The target is a bacterial DUF3303 domain-containing protein.

Target sequence: MRFITTFKKTKECSFGSWLKLVDDLKPHMQKNGLKLIVATETEDGTRIYDIAEAETMEGITAFMSDPEVIRMRQEAGVDTDSQEVVSAVSEYHIFQN

Starting minibinder sequence: SGEERRRRRLFRFVAQAGRAILDDAESLMRRLKGVDDPLREAHRRFSEALREFEADPSDARLKVLEATLGVLVKELDELKARNA

The predicted pose of the binder on its target:
Amino acid sequence: MRFITTFKKTKECSFGSWLKLVDDLKPHMQKNGLKLIVATETEDGTRIYDIAEAETMEGITAFMSDPEVIRMRQEAGVDTDSQEVVSAVSEYHIFQN
Amino acid sequence: SGEERRRRRLFRFVAQAGRAILDDAESLMRRLKGVDDPLREAHRRFSEALREFEADPSDARLKVLEATLGVLVKELDELKARNA
């Protein structure tokens, strides 16, 4: 299942710093059947929109409730309580220009 | 009760995901040909499990939601294949 999701972060958490967090989270994501496809940051640096894939809803809950994941995201400046689903999606395309 | 607030927010996020899937499933069932009784039953069961989870979230209701979702996804994939 695939979704557009969104959450807030501090401006001090640059997009590059957030990408490093995602790299550090990769083992936790893989363990729980999750992956990120694409992400973008709002112009003011306070919000991420992403396309994520999940194998199961239980994997979503296990990842988001994991105290180590919560600690890592919050230490990086992510507002873990702001996570929302924007839409379920079926297809995406990345244009090469 | 920071942990209880975080658990409620987690369940709200999961409910949002379930609602988004259900809305997409209903849109597909309106647009595609060959909706059959197994798909209608899978939709009905997932829709009921989602309403119960939204009303009173719990780990037990999450397990029911996951099980009914698995059947719905399978039946939707078969519908899509019939329309390929």

All structures and binding effects described here are computed, and none comes from an experiment.

## Mutant 1: L10F/E66D

L10F/E66D is predicted to destabilize the complex relative to the starting design, which remains the incumbent. On binder helix 1, L10 lies against target T61 and M64, whereas phenylalanine leaves T61 and reaches S65 and I70. On helix 3, the shorter D66 keeps the hydrogen bonds to the target backbone but brings its negative charge near target E58. Either swap could be responsible.

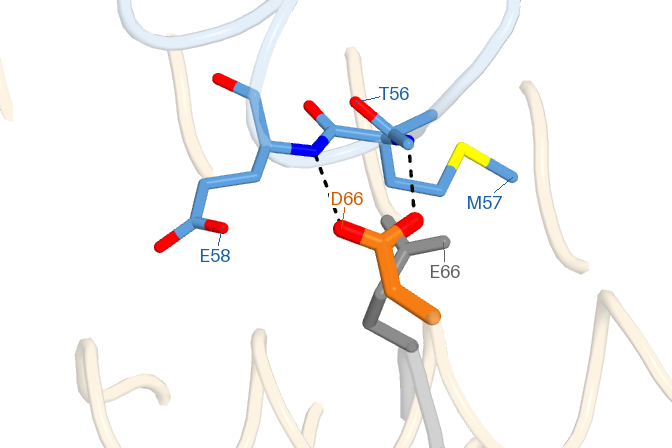
E66D beside target T56, M57 and E58, with the old side chain in gray, the new one in orange and target residues in blue. The close-ups each come from a single predicted structure, whose polar contacts are dashed; the text follows the consensus of the predictions, so the two can differ.

## Mutant 2: R6N

R6N is predicted to stabilize the complex and becomes the incumbent. The helix 1 arginine has no steady partner, and asparagine only grazes target I70. Elsewhere, binder E66 trades a hydrogen bond to the backbone of target M57 for one to T61 and sits nearer E58. These mixed changes do not clearly explain the gain.

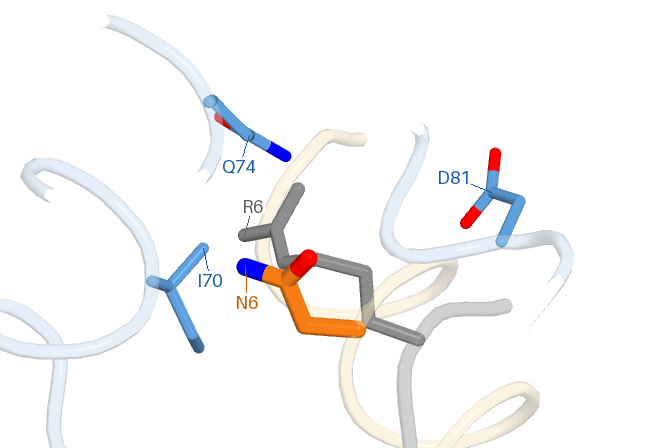
R6N with target I70, Q74 and D81.

## Mutant 3: V14Y

A large destabilization is predicted for V14Y, and the swap is dropped. The helix 1 valine rests on target M57. The mutant cannot be placed reliably on the target, so its contacts are unknown, although a rigid aromatic ring may be too bulky here.

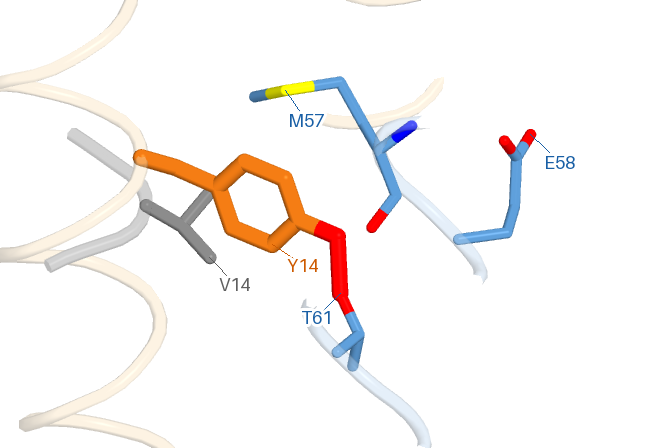
V14Y with target M57, E58 and T61.

## Mutant 4: A17M

A17M leaves the predicted stability of the complex about the same and is not kept. Alanine on helix 1 touches target F3, and methionine extends to M57 and I60 as well, while binder L10 loses target M64. The site appears to accept a longer side chain without rewarding it.

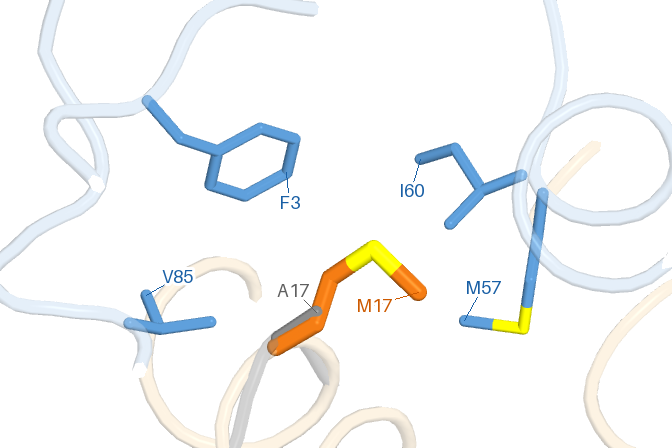
A17M among target F3, M57, I60 and V85.

## Mutant 5: S58N/E66Y

Together, S58N/E66Y are predicted to destabilize the complex, so the incumbent stands. Binder loop position 58 has no steady target contact in either form. Y66 retains the hydrogen bond to target T61 and removes the like-charge pairing with target E58, but binder V14, L62 and L69 lose packing contacts. The ring may disturb the surrounding fit, though its effect is not isolated.

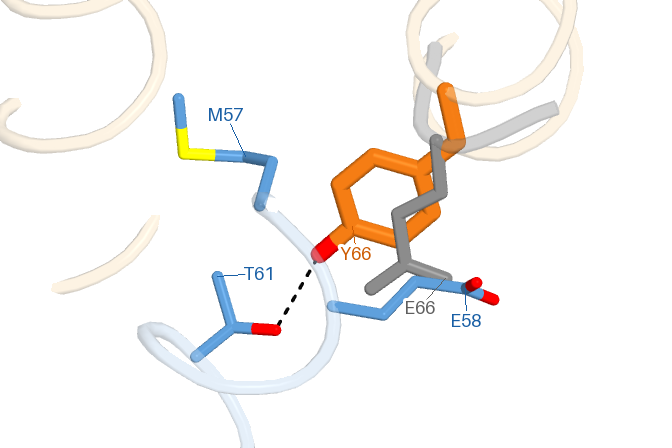
E66Y beside target M57, E58 and T61.

## Mutant 6: F13L/I21E

F13L/I21E is predicted to destabilize the complex severely and is discarded. On helix 1, F13 fits among target T5, I60, M64 and Q83 to V85, and the smaller leucine no longer reaches T5 or I60. E21 keeps the isoleucine's contacts with target M1 and F3 but sets a charge against these nonpolar residues. Both changes plausibly contribute.

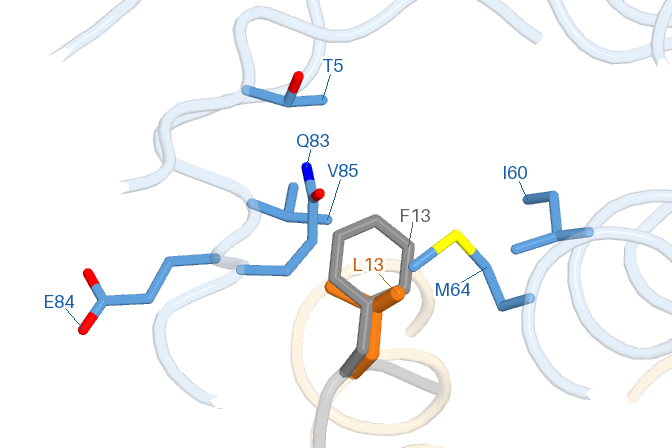
F13L among target T5, I60, M64, Q83, E84 and V85.

## Mutant 7: L69R

With L69R, the complex is predicted to be less stable, and leucine stays. The helix 3 arginine still touches target M1 and M57 and adds a hydrogen bond to the backbone of E55. However, binder E66 loses its hold on target M57 and T61. That loss, or a charge beside the methionines, may outweigh the new bond.

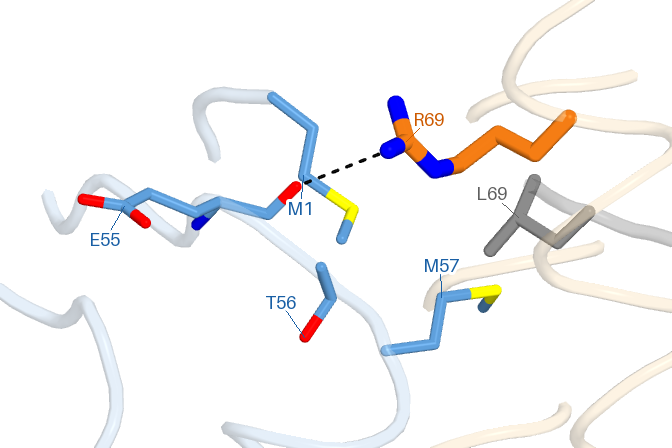
L69R with target M1, E55, T56 and M57.

## Mutant 8: V14M

V14M is predicted to stabilize the complex and joins R6N in the incumbent. Valine reaches only target M57, whereas methionine also meets I60, and binder L65 regains contact with target M57. A flexible nonpolar chain probably follows this hydrophobic surface in a way that tyrosine cannot.

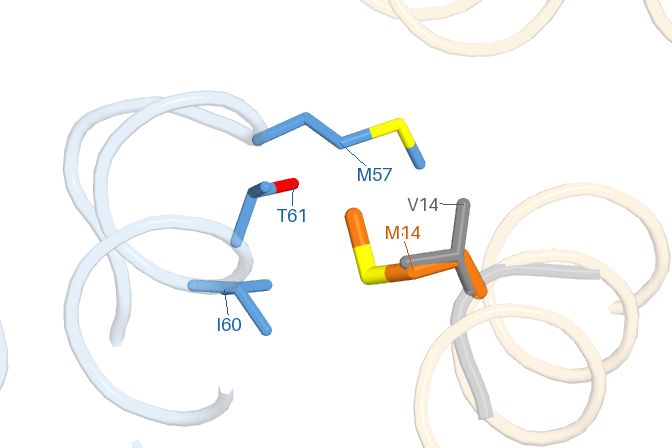
V14M beside target M57, I60 and T61.

## Mutant 9: Q16T/E66H

For Q16T/E66H, the prediction is a strongly destabilized complex, and neither swap is kept. Q16 on helix 1 lies along target E84 and V85 and hydrogen-bonds to the V85 backbone, while the shorter threonine merely brushes V85. Binder H66 preserves the bond to target T61. The lost backbone bond is a likely cost, but histidine may share the blame.

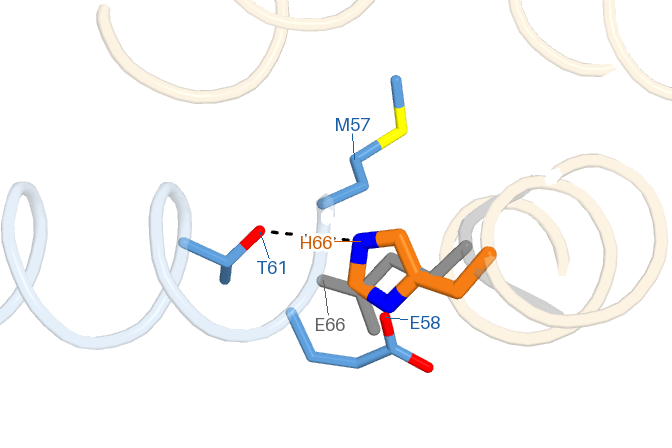
E66H with target M57, E58 and T61.

## Mutant 10: E66I

E66I is predicted to destabilize the complex and is set aside. Isoleucine stays against target M57 and E58 but cannot hydrogen-bond to T61. Its helix 3 neighbors L65 and L69 also lose target M57 and M1, respectively. Removing the charge near target E58 apparently does not compensate.

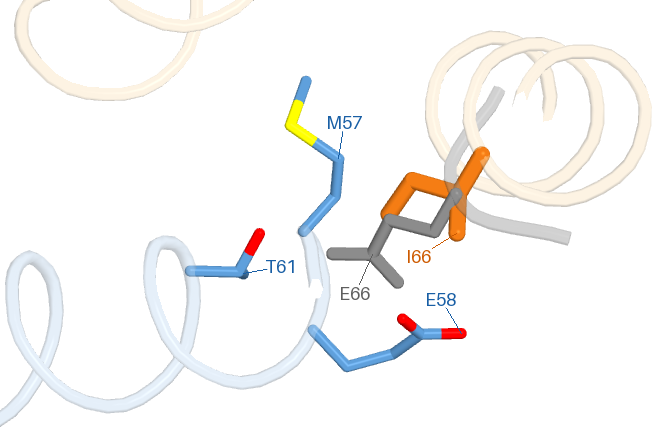
E66I beside target M57, E58 and T61.

## Mutant 11: E66Q

The swap E66Q destabilizes the modelled complex, leaving the incumbent in place. Glutamine keeps the packing against target M57 and E58 and the hydrogen bond to T61, while shedding the apparent repulsion. The contacts do not explain this result.

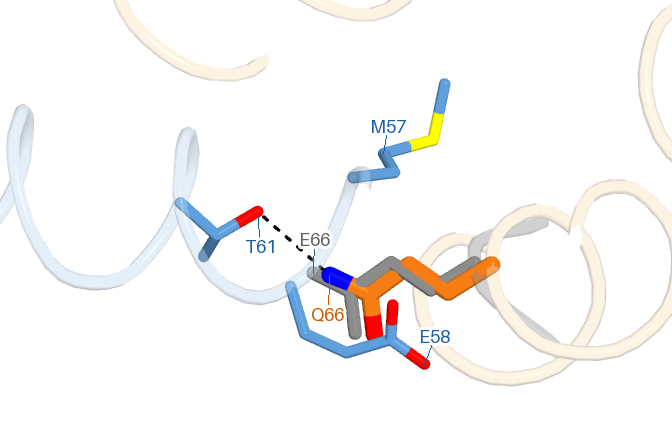
E66Q with target M57, E58 and T61.

## Mutant 12: D36T/L69A

D36T/L69A is predicted to stabilize the complex, and both swaps enter the incumbent. Binder loop position 36 has no steady target contact before or after. On helix 3, A69 gives up target M1 but keeps M57, while helix 1 residues A20, I21 and D24 gain contacts with target F3, M57 and A88, respectively. The smaller side chain may let helix 1 settle closer, although neither swap is tested alone.

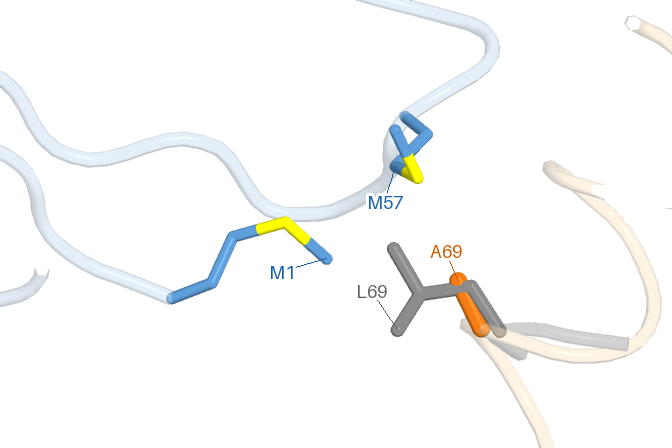
L69A beside target M1 and M57.

## Mutant 13: E66N

Predicted stability is essentially unchanged by E66N, so glutamate is retained. Asparagine likewise touches target M57 and E58 and hydrogen-bonds to T61. Target M57 gains binder A17 and loses binder L65. It is unclear why this amide is tolerated when glutamine is not, though the two are tested on different incumbents.

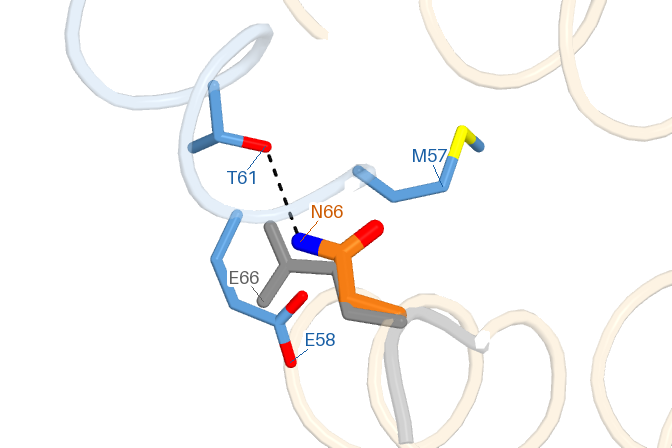
E66N with target M57, E58 and T61.

## Mutant 14: E54V

E54V is predicted to be neutral and is not carried forward. Neither glutamate nor valine at this helix 2 position engages the target steadily, which probably explains why losing the charge matters little.

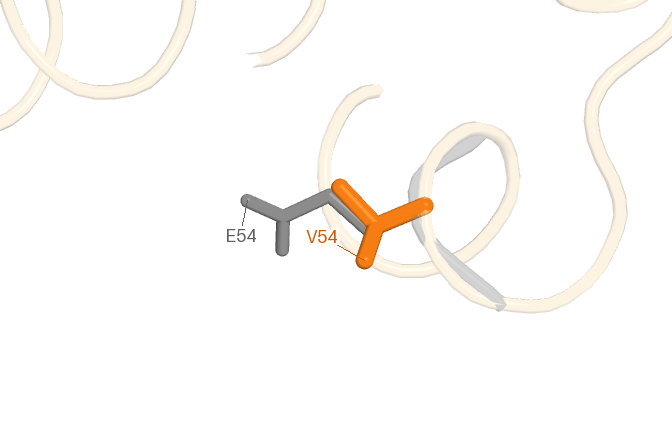
E54V, with no target residue near enough to draw.

## Mutant 15: R9E

R9E makes little difference to predicted stability, and the incumbent keeps arginine. On helix 1, R9 hydrogen-bonds to target T80 and forms a salt bridge with D81. Glutamate loses both interactions and places a like charge against D81, while binder M14 gains target T61. The polar contacts may be worth little, perhaps because water competes for them.

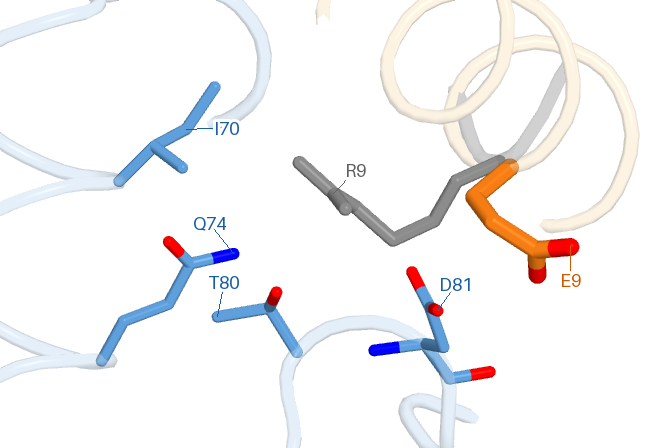
R9E with target I70, Q74, T80 and D81.

## Mutant 16: P38A

P38A neither stabilizes nor destabilizes the modelled complex appreciably and is not adopted. Alanine generally suits helices better than proline, but neither residue makes steady target contact from this helix 2 site.

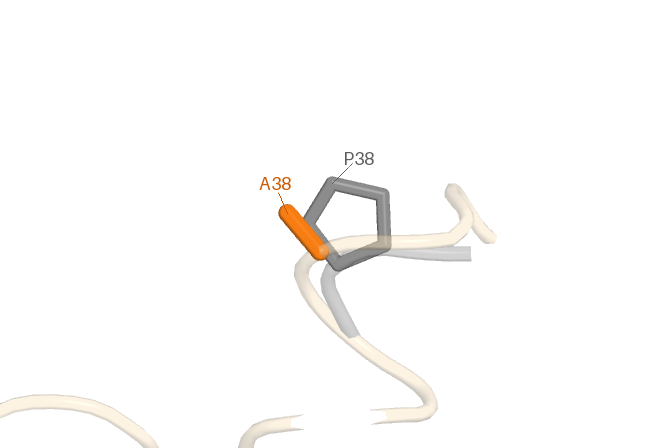
P38A, with no target residue within drawing range.

## Mutant 17: L10S

L10S is predicted to destabilize the complex, so leucine remains. The helix 1 leucine rests against target T61, whereas serine only skims T61, M64 and S65. Binder M14 and L62 gain contact with target T61, but seemingly cannot replace the lost nonpolar bulk.

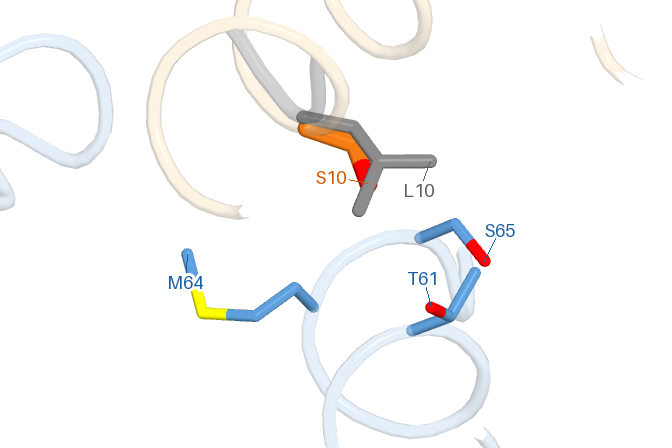
L10S beside target T61, M64 and S65.

## Mutant 18: K74R

No appreciable change in stability is predicted for K74R, which is left out. The swap preserves a positive charge on helix 3, and neither side chain has a steady target partner.

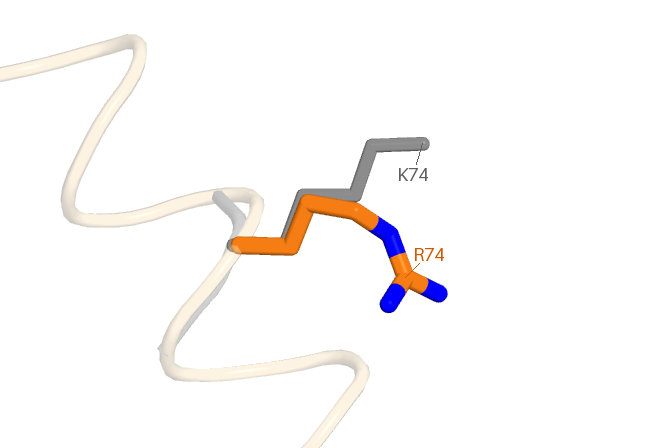
K74R, with no target residue close enough to show.

## Mutant 19: K63R

K63R leaves predicted stability level with that of the incumbent, which is retained. Lysine and arginine both lack lasting target contacts at this helix 3 position, consistent with a neutral exchange.

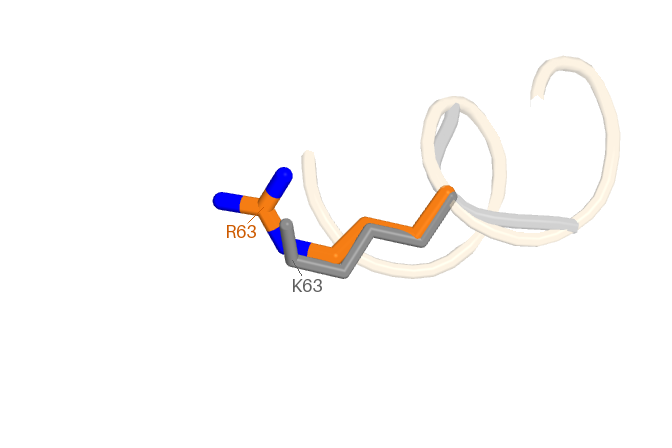
K63R, with no target residue near enough to appear.

## Final design and target preferences

The best design carries R6N/V14M/D36T/L69A. It is predicted to form a far more stable complex than the starting design, and its interface is modelled with confidence.

Final sequence: SGEERNRRRLFRFMAQAGRAILDDAESLMRRLKGVTDPLREAHRRFSEALREFEADPSDARLKVLEATAGVLVKELDELKARNA

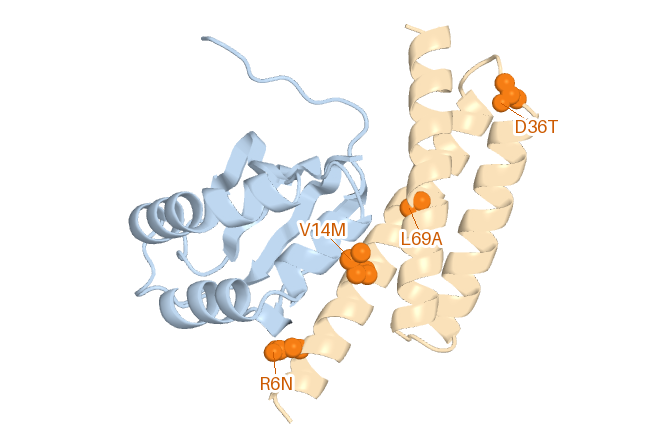
The whole final complex, with the target in pale blue, the binder in pale orange and side chains that differ from the start as orange spheres.

The predictions favor a nonpolar face on binder helix 1 that covers target F3, M57, I60, T61 and M64. It has leucine at position 10, phenylalanine at 13, flexible methionine at 14 and isoleucine at 21, with alanine sufficient at 17. Alongside it, Q16 reaches the backbone of target V85. The evidence for positions 13, 16 and 21 comes only from paired swaps. Asparagine is preferred to arginine at position 6, while the salt bridge from binder R9 appears dispensable.

On helix 3, the predictions favor a small A69 against target M57, at least together with binder T36, and glutamate or asparagine at 66. A hydrogen bond from that position to target T61 is not enough by itself, since glutamine also makes it.

The predictions argue against serine at binder position 10, tyrosine at 14, isoleucine or glutamine at 66, and a charge facing the target's nonpolar patch, as with R69 and possibly E21. Single swaps away from the interface, at positions 38, 54, 63 and 74, offer no predicted gain.